Student: The target is a tail protein. Where on it does our nanobody sit?

Tutor: Against a patch of strands and neighbouring loops. All the structures and binding changes we discuss are computed, and none is measured.

Student: Here is the target: MEGEGIMAIEQIPLRAVPAQTVQVTLAGQPVTLYLRQLGGRQYLSASWAGQVLCDTVLMVNRSAILRVPYTGFIGDIAVNDTQGDEAPDYTGWGSRWQLLFNSEA

And the starting nanobody: EVQLVESGGRLVRTGGSLRLSCAASGFSISNYQMGWFRQAPGKEREVVAAISNKGGVAWHADFVKGRFTISRDNAKNTVYLQMNSLKPEDTAVYYCAALRPDGNFVDSRLYIYWGQGTQVTVSS

In silico complex, binder last:
């Protein structure tokens, strides 16, 4: 019962490091996220069930990243700057910048 | 009185399985993100797995990828860690802990309630 009808925005945990691969289950969907910093900007690649959800997408504040409505993937992810309207830097993951999952997106 | 009580730790052979349980009392886990941590002798405490308060996001450390699964049952006020394909390196005291929903799962400093731990020993 719990975790099947995800109606809330919830945080994806990240470490404050320049590059990372994160294995998370999002609304029951096992997703691999690869984040890396290039030229002071964070980029995301994501895969699910052997499919590419996105490949090297620039992470900007408060913009849906995946935008994959016909893949069968439920939800989307976005960055939230808790202190302003700036793009994320790796040193602020888990503090100033949050990566959020919205199962209703 | 707020309390987290872990159970299920025991001696098992390499390749075996265990299911750890963490029963909460004195508060509702439905308002908390929950994590499992472990500490082996002479090592720092490390996060093993974490799960959001509604269960929509679950995370597992790379060293347990594919072997451990965190889950929660908010109606029973209980969190679980299913541990498969156990290795001697998994020998540790395992702790359950609670974190507010807006905190970072992997930052142990943000967890506010902790259990006393349950010992898992994996023999060859």
């Amino acid at each position: 019962m719990e975790g099947e009808g995800i109606m809330a925005i919830e945080q994806i945990p990240l470490r404050a490091v320049p590059a990372q691969t994160v294995q998370v289950t999002l609304a029951g969907q096992p997703v691999t996220l690869y984040l890396r910093q290039l030229g002071g900007r964070q980029y995301l690649s994501a895969s699910w069930a052997g499919q590419v959800l996105c490949d090297t997408v620039l992470m900007v504040n408060r913009s849906a990243i995946l935008r994959v409505p016909y893949t069968g993937f439920i939800g989307d992810i976005a960055v939230n700057d808790t202190q302003g309207d700036e793009a994320p830097d790796y040193t602020g993951w888990g503090s100033r910048w949050q990566l959020l999952f919205n199962s209703e997106a | 009185e707020v309390q987290l009580v872990e159970s299920g730790g025991r001696l098992v052979r390499t390749g075996g399985s265990l299911r750890l349980s963490c029963a909460a009392s004195g508060f509702s886990i439905s308002n908390y993100q929950m994590g499992w941590f472990r500490q082996a002798p002479g090592k720092e405490r490390e996060v093993v797995a974490a799960i959001s308060n509604k269960g929509g996001v679950a995370w597992h450390a790379d060293f347990v990828k594919g072997r451990f699964t965190i889950s929660r049952d908010n109606a029973k006020n209980t969190v679980y860690l299913q541990m498969n394909s156990l290795k001697p390196e998994d020998t540790a005291v395992y702790y359950c802990a609670a974190l507010r929903p807006d905190g970072n799962f992997v930052d142990s400093r943000l967890y506010i309630y902790w259990g006393q731990g349950t010992q898992v020993t994996v023999s060859s």

Numbering runs sequentially along each chain, with no antibody scheme. How do they meet?

Tutor: In the binder's CDR2 loop, Ser52 and the backbones of Lys54 and Gly56 hydrogen-bond to target Glu10. Binder Val57 rests against target Glu10, Ile12, Leu26 and Phe101, while the CDR3 loop reaches target Pro13 and Leu14. Each mutant is built on, and compared with, the best binder so far, which is the reference.

Student: What happens with Ala58 to Leu and Val106 to Tyr?

Tutor: The pair is predicted to boost binding greatly, and this mutant becomes the reference. In CDR3, Val106 only grazes target Arg15, whereas tyrosine lies against Pro13, Leu14 and Arg15. In CDR2, Leu58 keeps the backbone hydrogen bond with target Thr25. The ring's broader coverage is a plausible cause, though neither mutation is isolated.

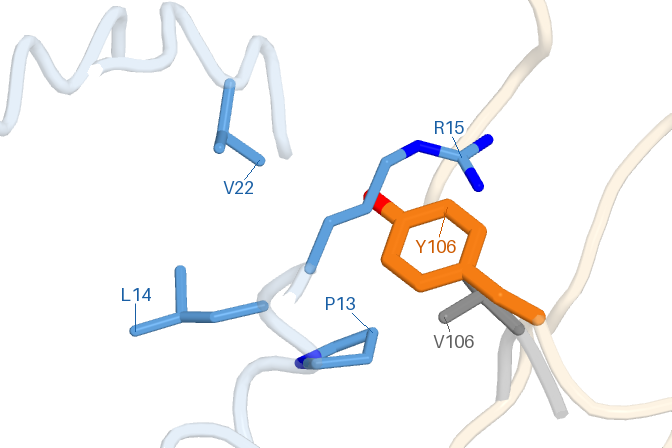
Val106 to Tyr beside target Pro13, Leu14 and Arg15, with the old side chain gray, the new one orange and target residues blue. Dashes in these pictures mark polar contacts in a single prediction; some don't hold up in repeat predictions, and the text doesn't count them.

Student: And Leu58 to Ser with Asn104 to Leu?

Tutor: Predicted binding is sharply diminished, and the mutant cannot be placed reliably. In the reference, Asn104 hydrogen-bonds to the backbone of target Leu14, which a leucine side chain cannot do. Serine also removes nonpolar surface near target Thr25, so either could contribute.

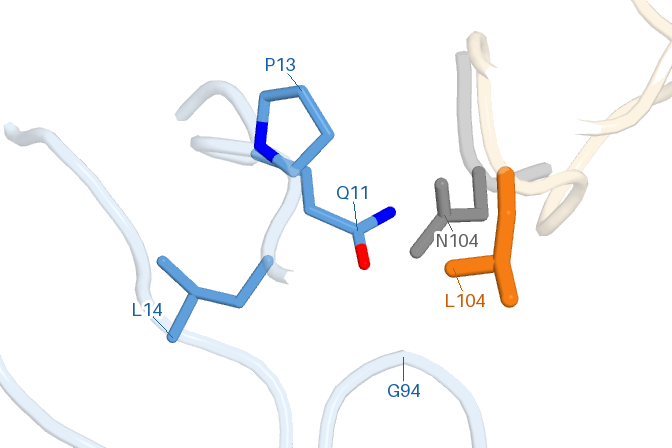
Asn104 to Leu, overlaid on the reference pose near target Pro13, Leu14 and Gly94.

Student: What about Asn53 to Asp and Phe105 to Leu?

Tutor: They are predicted to leave binding about level, so the reference stays. Asp53 puts a negative charge near target Glu10, which asparagine merely brushes, with no evident net penalty. Leucine contacts target Pro13 as phenylalanine does, suggesting that this contact needs no ring.

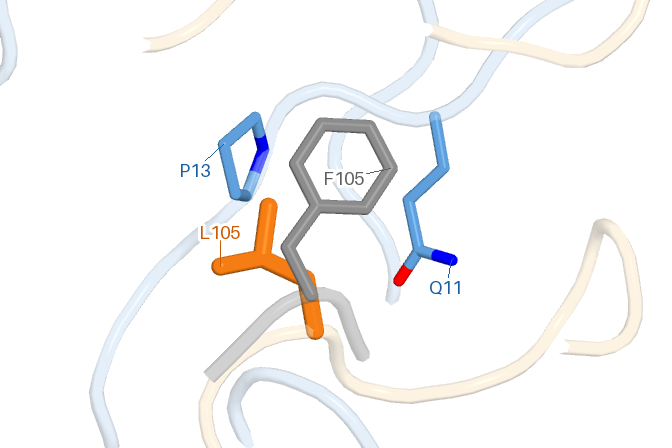
Phe105 to Leu beside target Gln11 and Pro13.

Student: Take Lys54 to Ser, Val57 to Ile and Asp102 to Gly.

Tutor: That mutant is predicted to diminish binding greatly. Ser54 adds a hydrogen bond to target Glu10, but binder Gly56 loses its own, and Ile57 lacks valine's contact with target Phe101. CDR3 position 102 stays peripheral. Perhaps isoleucine's extra carbon disturbs a close fit, but the three effects cannot be separated.

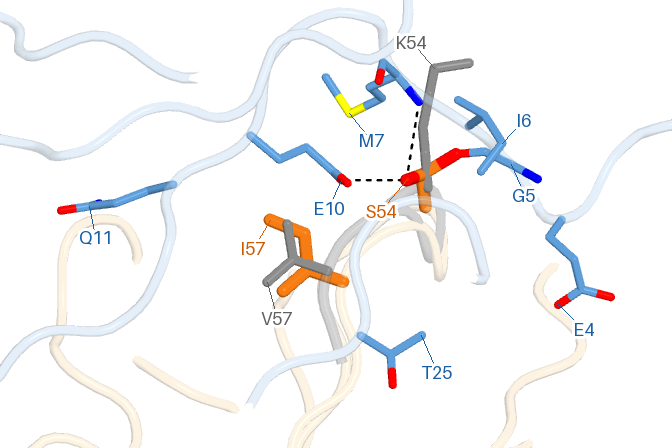
Val57 to Ile and Lys54 to Ser near target Met7, Glu10 and Thr25.

Student: How about Ser52 to Arg, Lys54 to Ile and Tyr106 to Gln?

Tutor: Binding is expected to diminish steeply, with no dependable arrangement of the complex. Arginine may be too long for the spot where Ser52 bonds to target Glu10, despite its complementary charge. Glutamine also gives up the ring covering target Pro13 to Arg15.

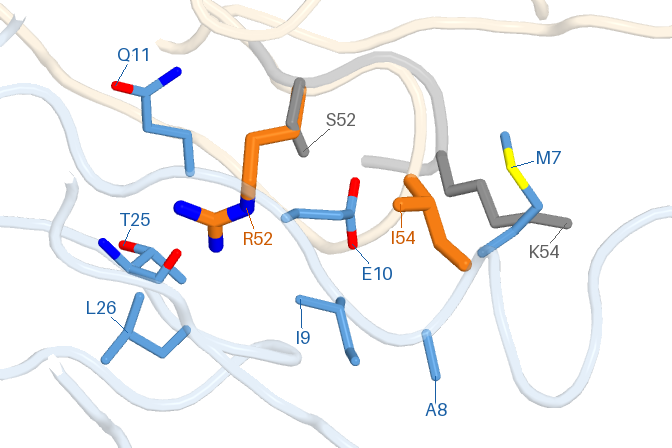
Lys54 to Ile and Ser52 to Arg, overlaid on the reference pose near target Met7 and Glu10.

Student: And Val57 to Ile with Leu58 to Thr?

Tutor: These are predicted to diminish binding heavily. Yet Ile57 keeps valine's partners and adds target Gln11, while Thr58 retains the backbone bond with target Thr25. The contacts don't explain the loss.

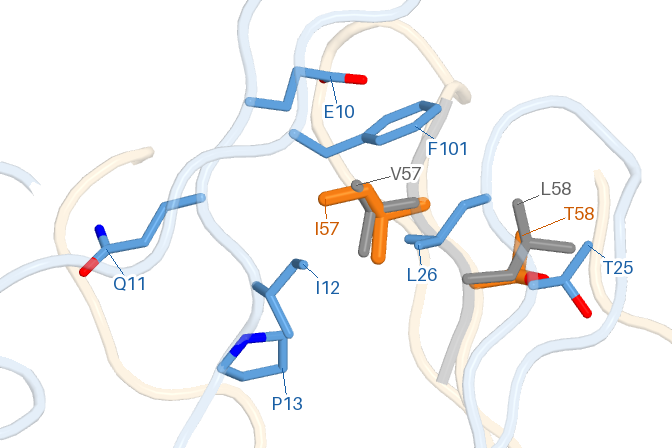
Val57 to Ile and Leu58 to Thr among target Ile12, Thr25, Leu26 and Phe101.

Student: What do Asn53 to Ser, Gly55 to Ala and Asn104 to Ser do?

Tutor: They diminish predicted binding. Ser53 gains hydrogen bonds to target Glu10, which position 55 still only skims. However, the binder shifts, Ser104 loses the bond to target Leu14, and Lys54 leaves target Met7. Those changes may outweigh the new bonds.

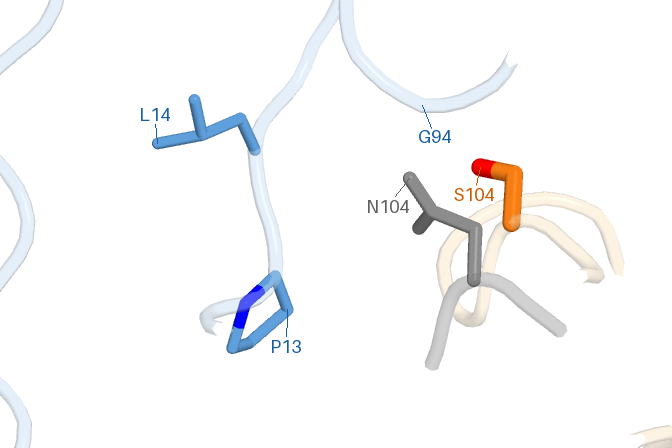
Asn104 to Ser near target Pro13, Leu14 and Gly94.

Student: Consider Lys54 to Ser, Asp102 to Gly and Arg109 to Gly.

Tutor: This combination is predicted to diminish binding. Ser54 trades contact with target Met7 for another hydrogen bond to Glu10, and binder Leu58 settles against target Thr25. Position 102 remains marginal, and 109 has no lasting contact either way. Losing lysine's positive charge near the glutamate might matter, but no clear cause emerges.

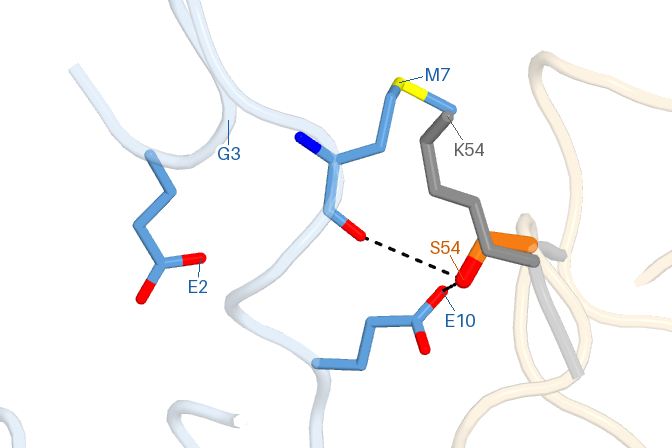
Lys54 to Ser beside target Met7 and Glu10.

Student: What of Asn53 to Gln with Lys54 to Ile?

Tutor: A boost in binding is predicted, making this the reference. Where Asn53 hardly reaches target Glu10, Gln53 bonds to it through its backbone. Ile54 keeps its backbone bond and packing with Glu10 but loses target Met7. The loop may now cradle the carboxylate better, even without a positive charge at 54.

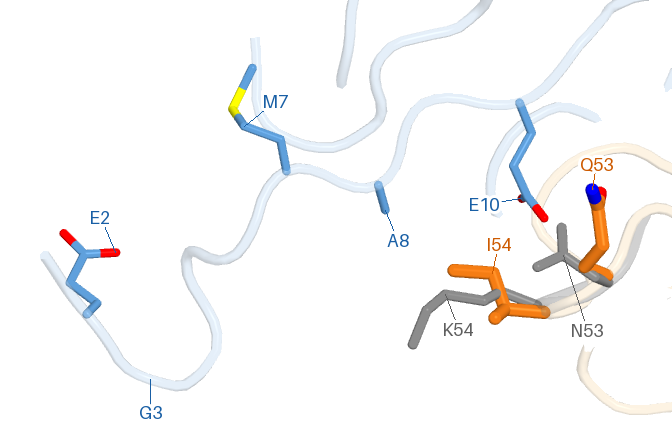
Lys54 to Ile and Asn53 to Gln near target Met7 and Glu10.

Student: Then Ile54 to Asn and Gly103 to Phe?

Tutor: Modelled binding diminishes greatly. The binder adopts a different pose, with Asn54 detached from target Glu10. Gly103 only grazes target Gln11, but Phe103 meets another patch, including Ile9, Ile77 and Leu100. The ring may not fit the original arrangement.

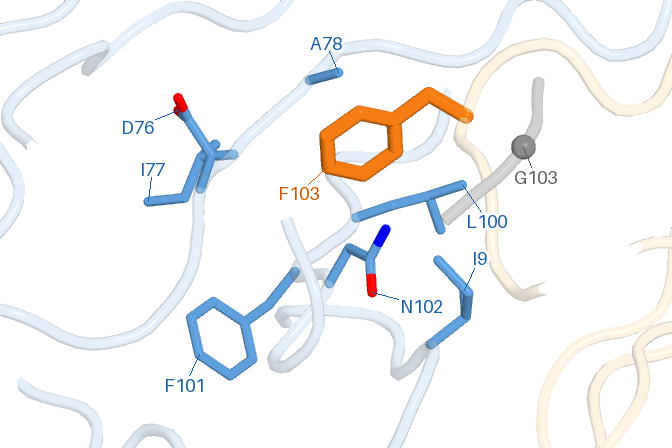
Gly103 to Phe near target Ile9, Ile77 and Leu100, with the reference binder overlaid on the new pose.

Student: And Val57 to Leu with Asn104 to Asp?

Tutor: The prediction is severely diminished binding, without a trustworthy pose. Leucine may fit poorly in valine's place against target Ile12 and Leu26. Aspartate adds charge and cannot donate a hydrogen bond, which could cost the link to target Leu14's backbone.

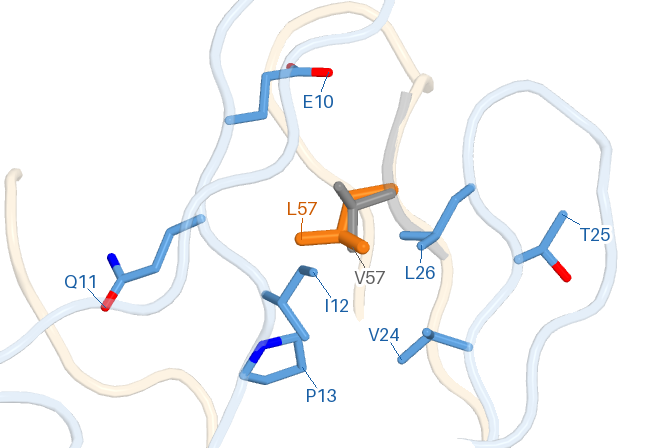
Val57 to Leu, overlaid on the reference pose near target Glu10, Ile12 and Leu26.

Student: How do Gln33 to Asn, Ile54 to Lys and Tyr106 to Phe fare?

Tutor: They are predicted to boost binding, and all three enter the reference. The restored Lys54 holds target Glu10 and hydrogen-bonds to Met7's backbone. Phe106 covers the same residues as tyrosine, so the hydroxyl seems dispensable. In CDR1, position 33 still just brushes target Gln11. Binder Val57 and Phe105 gain contact with Gln11, while Asn104 loses its bond to target Leu14, so that bond appears optional too.

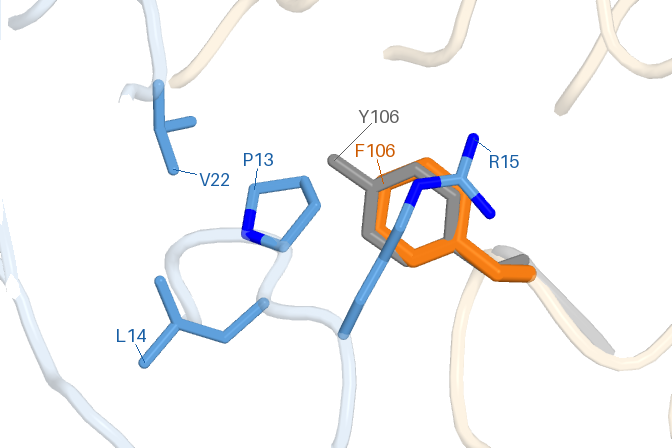
Tyr106 to Phe beside target Pro13, Leu14 and Arg15.

Student: What about Ser52 to Gly and Gly56 to His?

Tutor: Binding is predicted to diminish drastically, and the binder's placement is uncertain. Glycine removes the hydroxyl that bonds to target Glu10. Histidine may crowd the turn where Gly56's backbone bonds to target Glu10 and Ala27.

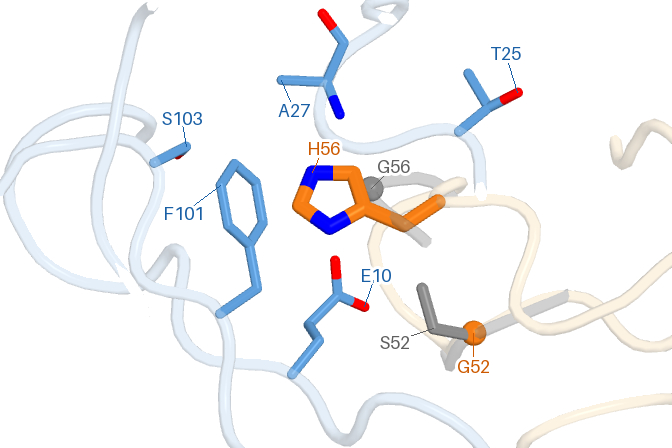
Gly56 to His and Ser52 to Gly, overlaid on the reference pose near target Glu10 and Ala27.

Student: Take Asp102 to Thr with Gly103 to Met.

Tutor: Together they greatly diminish computed binding. Position 102, previously marginal, gains a backbone bond to target Gln11, and 103 stays peripheral. Binder Asn104 regains its bond to target Leu14. But Val57 loses target Gln11 and Ile12, and Leu58 stops resting against target Thr25, suggesting that CDR3 mutations can loosen CDR2's packing.

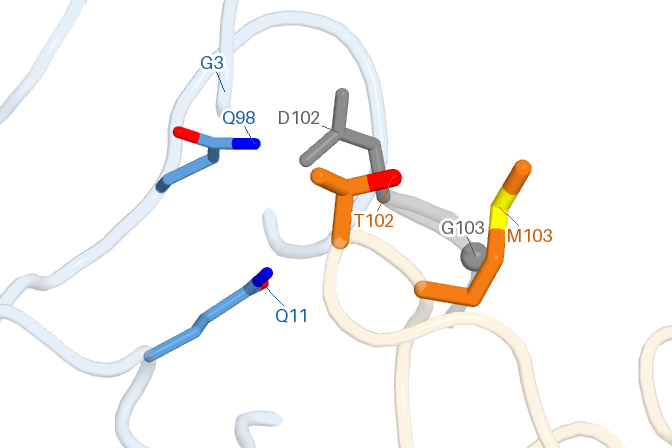
Asp102 to Thr and Gly103 to Met near target Gln11 and Gln98.

Student: And Ser52 to Arg with Val57 to Glu?

Tutor: Expect strongly diminished binding, with no convincing pose. Glutamate would bring a charge against target Ile12, Leu26 and Phe101, close to the like-charged Glu10. Arginine again replaces a small hydrogen-bonding group with a bulky one.

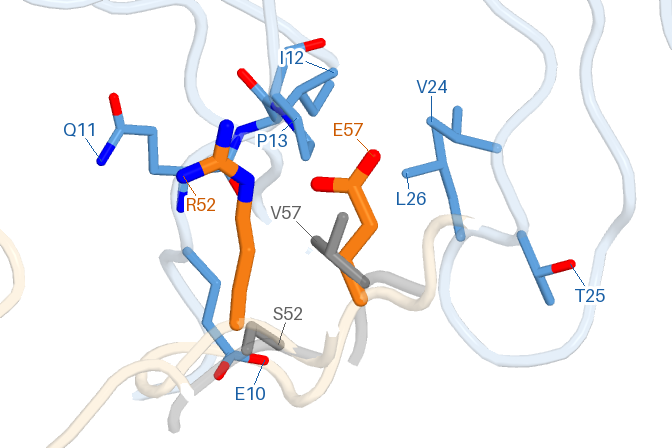
Val57 to Glu and Ser52 to Arg, overlaid on the reference pose near target Glu10, Ile12 and Leu26.

Student: What happens with Gly56 to Val, Asp102 to Gln and Asn104 to Leu?

Tutor: This mutant is predicted to diminish binding greatly and has no reliable placement. Branched valine could distort the glycine turn by target Glu10 and Ala27, though the other mutations, both near target Gly94, may contribute.

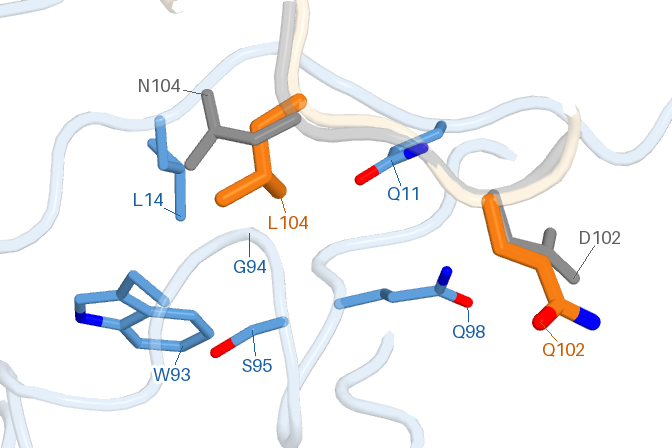
Asn104 to Leu and Asp102 to Gln, overlaid on the reference pose near target Gln11, Gly94 and Gln98.

Student: Which design ranks highest overall?

Tutor: The one differing from the start by Gln33 to Asn, Asn53 to Gln, Ala58 to Leu and Val106 to Phe. Its predicted binding is far stronger than the start's, and its interface is confidently modelled.

Its sequence is: EVQLVESGGRLVRTGGSLRLSCAASGFSISNYNMGWFRQAPGKEREVVAAISQKGGVLWHADFVKGRFTISRDNAKNTVYLQMNSLKPEDTAVYYCAALRPDGNFFDSRLYIYWGQGTQVTVSS

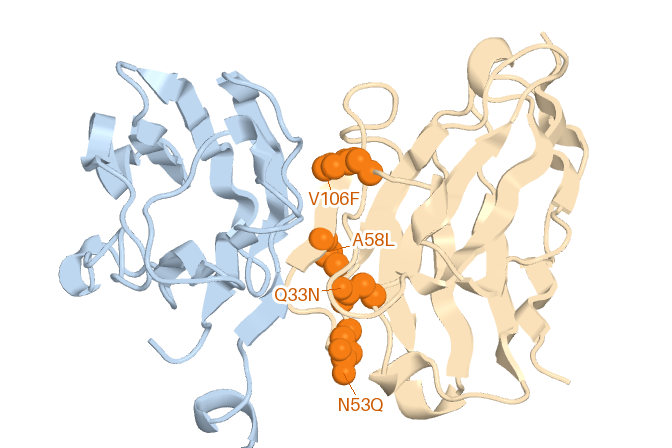
The final complex, with the target pale blue, the binder pale orange and side chains differing from the start as orange spheres.

Student: So what does this target want from a binder?

Tutor: The predictions favor a CDR2 that surrounds target Glu10 with hydrogen bonds, from a small Ser52 and the backbones of Gln53, Lys54 and Gly56. They favor valine at 57 against target Ile12, Leu26 and Phe101, and leucine at 58 along Thr25. Around target Pro13, they favor binder Trp59, a nonpolar residue at 105 and an aromatic ring at 106 that extends to target Leu14 and Arg15.

They disfavor mutants with bulk at binder 52, 56 or 103, larger or charged residues at 57, small polar ones at 58, or replacements for Asn104. Since every mutation comes with others, each preference remains an inference.